# Shaping a minibinder against a DUF4326 domain-containing protein

The target is a DUF4326 domain-containing protein from Actinomycetes: MNEPAPPERPTTVVNLKGHRDDPDYDDVVYVGRPMHRGGWHLEGSPLANPFRPGPDGSREEIVEKYRDWLLARPELLELLPGLRGRRLGCWCLPLPCHAQVIAELADAGPPTGTEPGPE

The starting design is a 69-residue minibinder: QSVLERVEILADKSRAIYERARKRGEGYRKREYFRRISEWELRRIERSGSSEEAAERLREFLRYLEENP

This is the structural model for those sequences.
Amino acid sequence: MNEPAPPERPTTVVNLKGHRDDPDYDDVVYVGRPMHRGGWHLEGSPLANPFRPGPDGSREEIVEKYRDWLLARPELLELLPGLRGRRLGCWCLPLPCHAQVIAELADAGPPTGTEPGPE
Amino acid sequence: QSVLERVEILADKSRAIYERARKRGEGYRKREYFRRISEWELRRIERSGSSEEAAERLREFLRYLEENP
């Protein structure tokens, strides 16, 4: 009975560099750390990556650490259904990025379980 | 943290969240959400072969959700 419907569009990631004043990016969901430089006024997301390249490993290692970290926090995982089909904003692409993990899990979870259907 | 330890945290916290939601009459969506995430993680563990104990812990949690709608 509750066979999940496929997402009508994938959750995707965009790099916000150069798009501060671009109205096409007004609907992007920011998933990074607080950013108040260069005219940006973004409060940090609870989904922000707590790991940093270098001290915590390579960028690829960081992404896998983030995946494990997020999967151990069901209270944060509950935010992901609301992100399904949205564009997630970060600073890292094309380098490996924690937002890619968020997008992957948002598309894998229930399509409309705890929030309105896709837009 | 070992794979089993991480999975135990996921399963235990998810169960606590689900049980609170069920008492409020809000359990259906939480049950479906945690079922899908747990299946996703189970398949990831099965593909890697990293820990059969972790896989079985997730299967146990999935059975709990099935038996406790």

All structures and effects on binding are computed, and none has been tested experimentally.

On binder helix 1, Arg6 forms a salt bridge with target Asp68, Ile9 rests on target Ala72, and Lys13, Ser14 and Ile17 gather around target Pro74. Helix 2 contributes Lys30, Tyr33, Phe34, Arg36, Trp40 and Arg44.

Each round changes the reference, meaning the best design so far, and is judged against it. Residues belong to the binder unless marked as the target's.

## The contact faces of helices 1 and 2

Q: What would you expect p.Glu32Thr/p.Ile37Asn to do to binding?

A: Probably weaken it. On helix 2, Glu32 grazes target Pro110, and Ile37 lies at the edge of target Leu71, Leu77 and Leu105. The variant cannot be placed reliably. Polar asparagine may suit those leucines poorly, though neither change is tested alone.

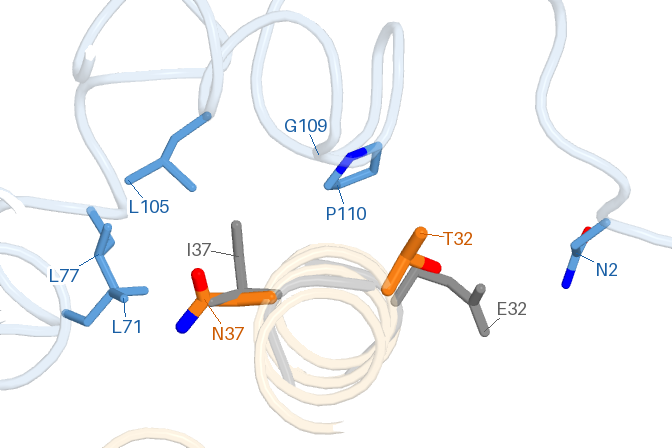
p.Glu32Thr/p.Ile37Asn overlaid on the reference pose near target Leu71, Leu77, Leu105 and Pro110, with old side chains gray, new ones orange and target residues blue. Each close-up shows one of several predicted models, with close polar atoms joined by dashes; the discussion ignores those that don't recur across predictions.

Q: Would p.Leu10Glu help or hurt the interaction?

A: Hurt, by prediction. Leu10 on helix 1 brushes target Leu71, Pro74 and Leu77, and glutamate leaves the binding arrangement uncertain. A charge is probably costly beside this nonpolar patch.

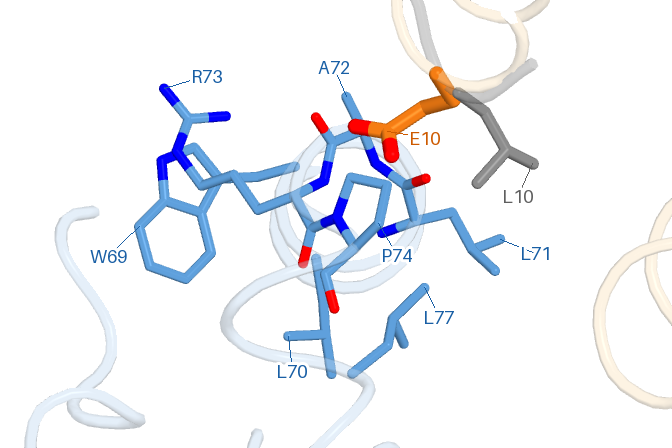
p.Leu10Glu overlaid on the reference pose near target Leu71, Pro74 and Leu77.

Q: Is the interaction likely to be reinforced by p.Lys30Ile/p.Arg44Ala?

A: No, it is predicted to suffer, and no dependable pose emerges. Helix 2 gives up the salt bridges from Lys30 to target Glu78 and from Arg44 to target Asp68. That may outweigh any relief of repulsion between Arg44 and target Arg67.

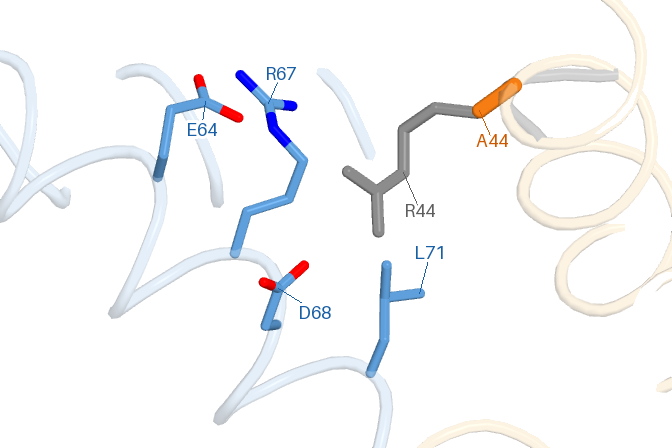
p.Arg44Ala overlaid on the reference pose near target Glu64, Arg67 and Asp68.

Q: Does p.Tyr33Leu sacrifice binding strength?

A: No, predicted strength improves, and this becomes the reference. Tyr33 lies against target Leu77, Pro81 and Pro110, whereas leucine meets target Glu78 and Pro81. Arg36 gains a hydrogen bond to the backbone of target Ala106, although it also nears the like charge of target Arg84. The smaller side chain may let helix 2 settle better.

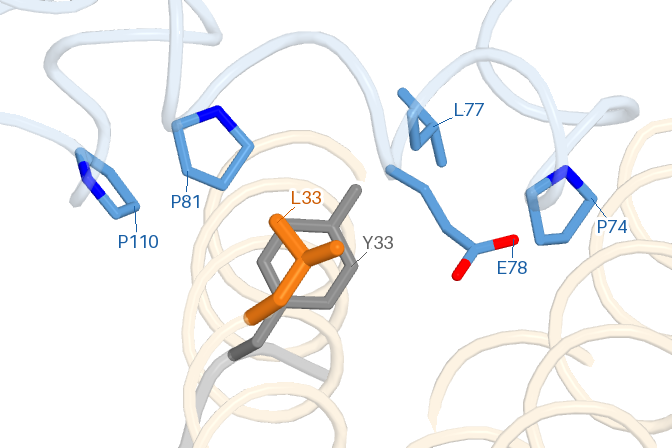
p.Tyr33Leu with target Leu77, Glu78, Pro81 and Pro110.

## Around target Pro74 and Ala108

Q: Should I expect p.Leu10Ile to leave binding intact, or change it?

A: Expect a large change for the worse. Leucine only skims target Leu71, Pro74 and Leu77, yet its isomer yields no trustworthy pose. Such light contacts do not explain the loss. Since glutamate also fares poorly, leucine's shape may matter along with its nonpolar character.

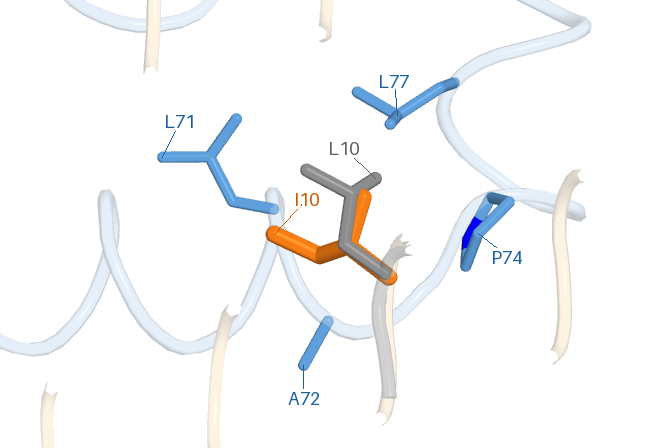
p.Leu10Ile overlaid on the reference pose near target Leu71, Pro74 and Leu77.

Q: What should p.Lys13Tyr do to binding, if anything?

A: Weaken it greatly, the prediction says. Lys13 lies against target Pro74, and with tyrosine the binder finds no clear placement. A rigid ring may be a poor substitute for a flexible, positive chain near target Glu75.

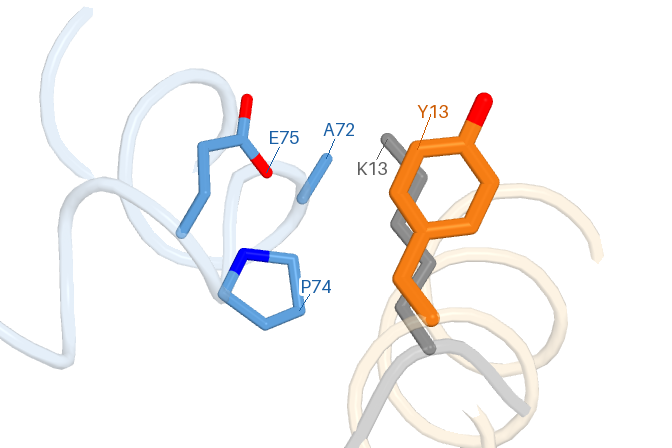
p.Lys13Tyr with target Ala72, Pro74 and Glu75.

Q: Would p.Lys13Arg/p.Ser14Ala help or hurt?

A: It is predicted to hurt. Both positions still touch target Pro74, Leu10 joins them, and Arg13 adds a salt bridge to target Glu75. These apparent gains do not explain the decline, and neither change can be singled out.

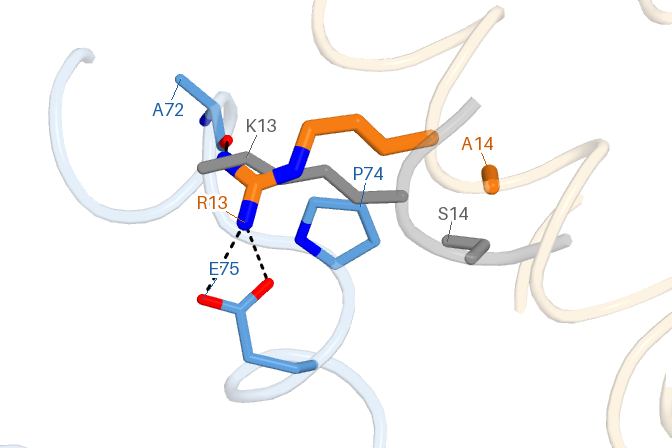
p.Lys13Arg/p.Ser14Ala with target Ala72, Pro74 and Glu75.

Q: Is p.Phe34His likely to reinforce the interaction?

A: No, modelled binding is severely undermined. Phe34 reaches from helix 2 to target Pro74, while the histidine variant has no settled pose. Aromatic rings pack well against proline, and a smaller, more polar ring probably covers it less effectively.

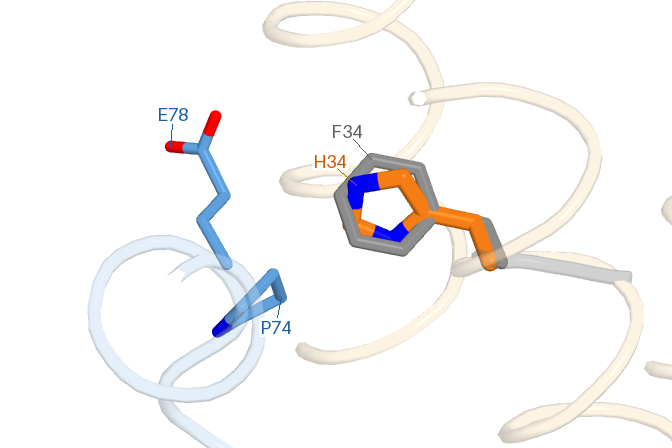
p.Phe34His overlaid on the reference pose near target Pro74 and Glu78.

Q: Does p.Arg36Val cost binding strength?

A: No, predicted strength is about the same, and the reference keeps arginine. Arg36 hydrogen-bonds to the backbone of target Ala106 and Ala108 but sits near positive target Arg84. Valine instead rests on target Ala108 and Gly109. Lost bonds and relieved repulsion may roughly cancel.

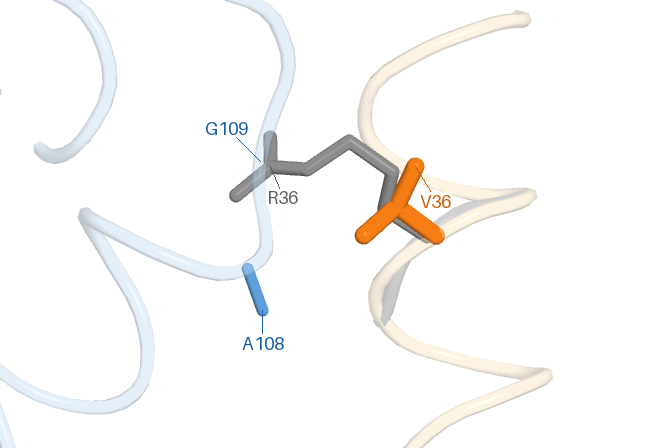
p.Arg36Val near target Ala108 and Gly109, with the old binder overlaid on the new pose.

Q: Should I expect p.Lys13Phe to leave binding intact?

A: No, expect it to become much weaker. Lysine's contact with target Pro74 gives way to an uncertain pose. Phenylalanine fares like tyrosine, which suggests that tyrosine's hydroxyl is not the main problem.

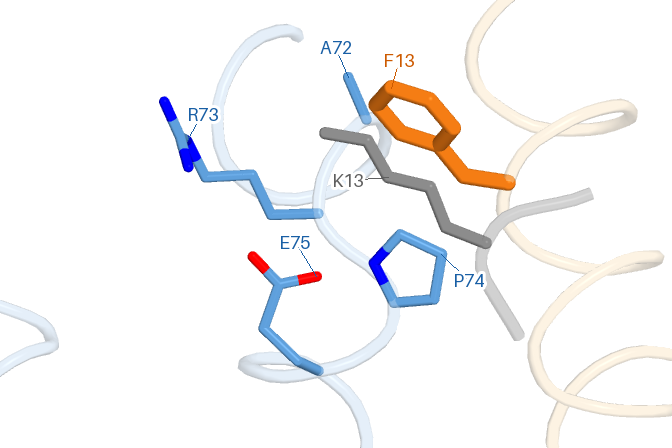
p.Lys13Phe with target Ala72, Arg73, Pro74 and Glu75.

Q: What would you expect from p.Ser14Trp/p.Trp40Gln?

A: Weaker predicted binding. Position 14 leaves target Pro74 to lean on target Leu71 and hydrogen-bond to its backbone. Trp40 spans target Arg67, Glu104, Leu105 and Ala108, while glutamine only hydrogen-bonds to target Glu104 and touches target Ala108. The binder shifts, pairing Glu41 with target Arg67 and replacing Ile9 with Leu10 against target Ala72. Added bulk at 14 or lost packing at 40 could be responsible.

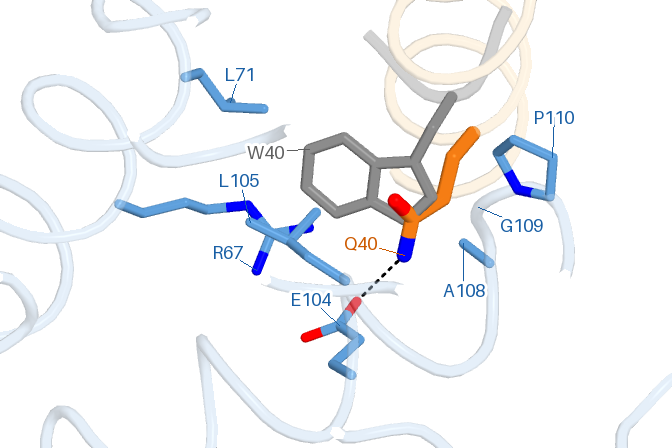
p.Trp40Gln with target Arg67, Glu104, Leu105 and Ala108.

Q: Would p.Lys13Ala help or hurt the interaction?

A: Hurt badly, according to the prediction. Trimming the chain that lies on target Pro74 leaves no reliable pose. With small and aromatic replacements both disfavored, lysine's reach and charge probably matter.

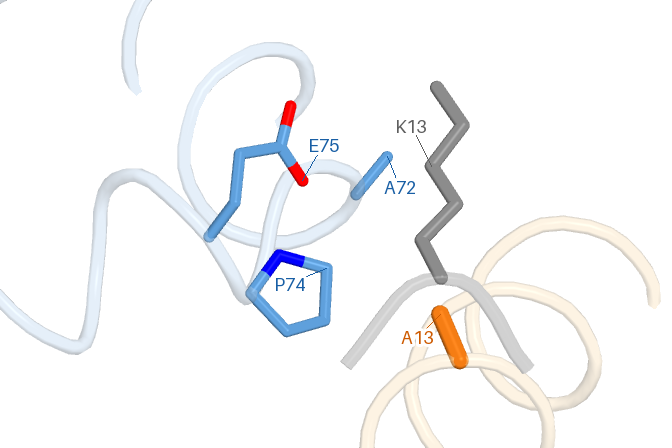
p.Lys13Ala with target Ala72, Pro74 and Glu75.

## The target's acidic side chains

Q: Is binding likely to be reinforced by p.Ile17Asn/p.Arg44Asp?

A: No, it is predicted to fall sharply, and the placement becomes unclear. In the reference, Ile17 covers target Pro74, Glu75 and Glu78, and Arg44 forms salt bridges with target Glu64 and Asp68. Asparagine offers less nonpolar surface, and aspartate would face like charges, so either could do harm.

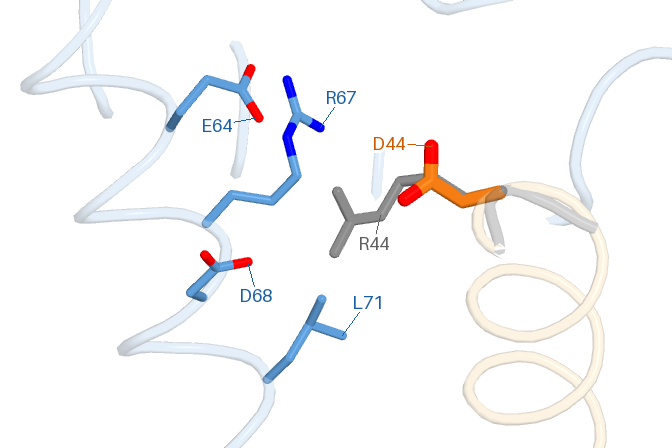
p.Arg44Asp overlaid on the reference pose near target Glu64, Arg67 and Asp68.

Q: Does p.Lys30His sacrifice binding strength?

A: Yes, computed strength drops. Histidine still touches target Glu78 but loses lysine's salt bridge to it. A shorter, mostly neutral side chain is presumably a poorer partner for this acid.

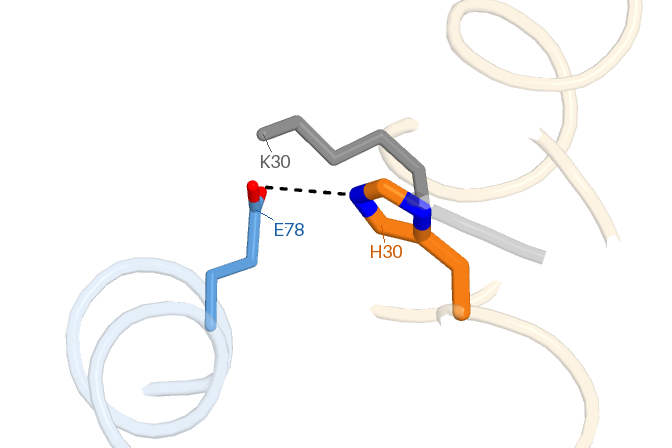
p.Lys30His with target Glu78.

Q: Should I expect p.Trp40Tyr/p.Glu66Asp to leave binding intact, or change it?

A: Expect a large change for the better, and both changes enter the reference. Tyr40 retains tryptophan's packing against target Arg67, Glu104 and Leu105, hydrogen-bonds to the first two, and trades target Ala108 for target Leu71. Lys13 gains a salt bridge to target Glu75, while Arg36 loses its bond to target Ala106. Position 66, on helix 3, has no lasting target contact before or after. Tyrosine is thus the likelier contributor, but its effect is not isolated.

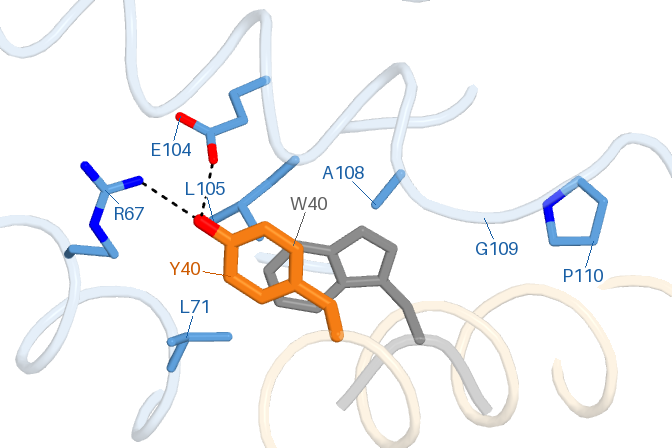
p.Trp40Tyr with target Arg67, Leu71, Glu104 and Leu105.

## From target Pro81 to the C-terminal tail

Q: What would p.Tyr40Ile do to binding, if anything?

A: Next to nothing, by prediction, so Tyr40 stays. Isoleucine sits against target Leu105 and Ala108 without tyrosine's hydrogen bonds to target Arg67 and Glu104. Those bonds therefore seem dispensable, and nonpolar packing by something smaller than tryptophan may count for more.

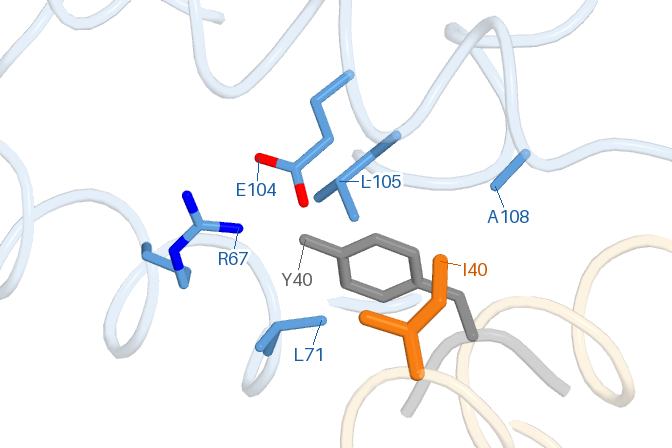
p.Tyr40Ile with target Arg67, Glu104, Leu105 and Ala108.

Q: Would p.Leu33Arg/p.Arg43Lys help or hurt?

A: It is expected to hurt greatly, and no convincing pose results. Leu33 rests on target Glu78 and Pro81, whereas Arg43 has no consistent target partner. A long, charged chain at 33 is the more plausible cause, though the changes come together.

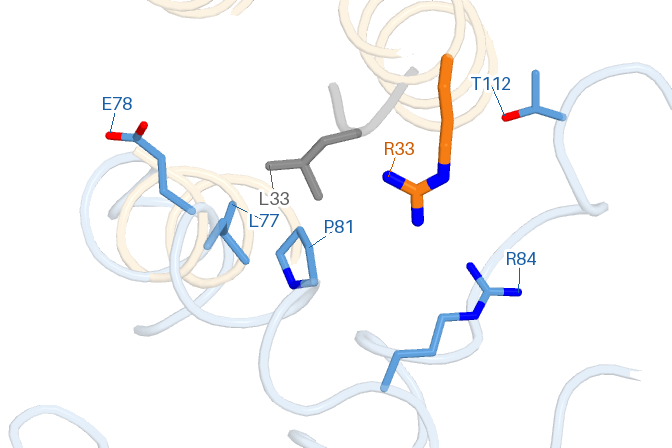
p.Leu33Arg overlaid on the reference pose near target Glu78, Pro81 and Arg84.

Q: Is the interaction likely to be reinforced by p.Arg29Glu?

A: Yes, predicted binding strengthens, and this becomes the reference. Arg29 on helix 2 makes no stable target contact, and glutamate just grazes target Gly113. Ile17 gains contact with target Glu75 as Lys13 loses its salt bridge there. Arg36 swaps packing against target Ala108 for a hydrogen bond to the backbone of target Gly109. These mixed adjustments do not clearly explain the gain.

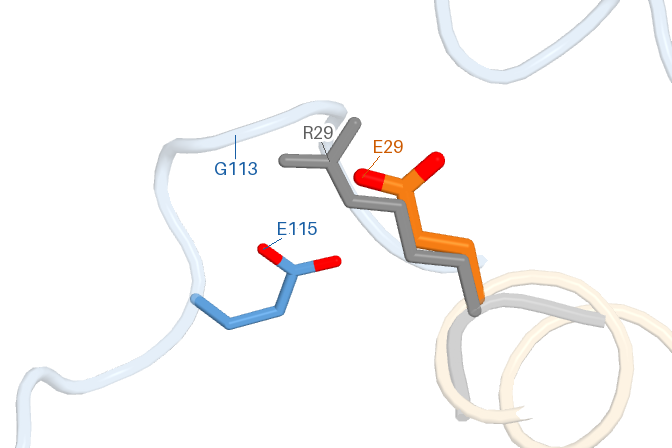
p.Arg29Glu near target Gly113 and Glu115, with the old binder overlaid on the new pose.

Q: Does p.Leu10Met/p.Tyr40Asn give up binding strength?

A: Yes, modelled binding weakens. Met10 meets target Leu71 more firmly than leucine does, and Arg36 regains packing against target Ala108. Asn40 touches only that alanine, losing tyrosine's hydrogen bond to target Glu104 and its packing against target Glu104 and Leu105. That loss may explain the result, but position 10 is also sensitive.

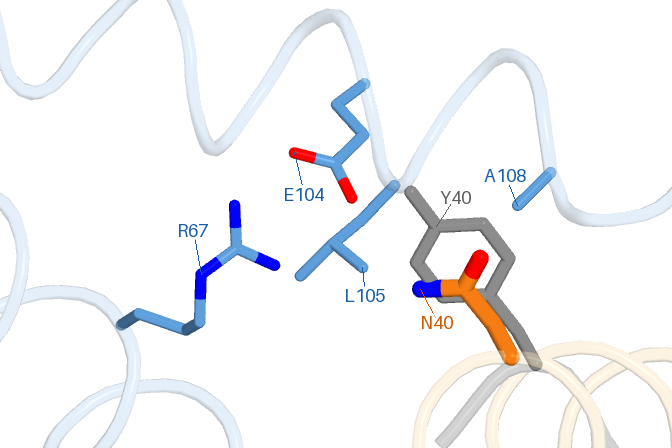
p.Tyr40Asn with target Glu104, Leu105 and Ala108.

## The whole interface

The best design carries p.Arg29Glu/p.Tyr33Leu/p.Trp40Tyr/p.Glu66Asp and is predicted to bind far better than the start, with a confidently modelled interface.

Its sequence is: QSVLERVEILADKSRAIYERARKRGEGYEKRELFRRISEYELRRIERSGSSEEAAERLREFLRYLDENP

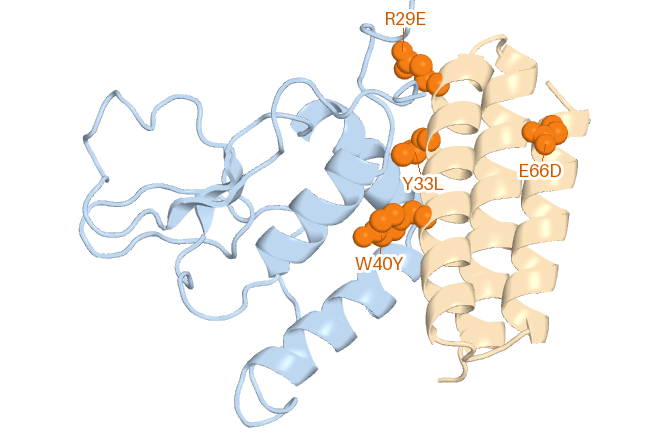
The final complex, with the target pale blue, the binder pale orange and side chains that differ from the start as orange spheres.

The predictions favor surrounding target Pro74 with a long, positive Lys13, a small Ser14, a nonpolar Ile17 and an aromatic Phe34, with leucine nearby at 10. They favor positive side chains facing the target's acids, most clearly Lys30 at target Glu78. Arg6 pairs with target Asp68 but is never varied. Support for Arg44 comes only from paired changes, and its salt bridges are absent from the final model.

Along helix 2, the models prefer leucine at 33 against target Pro81, and Ile37 with tyrosine or isoleucine at 40 against target Leu105. Position 36 accepts arginine or valine, and glutamate is preferred to arginine at 29.

The predictions argue against aromatic residues or alanine at 13, glutamate or isoleucine at 10, and histidine at 30 or 34. Paired changes also caution, less firmly, against polar amides at 17, 37 and 40, arginine at 33 and a negative charge at 44.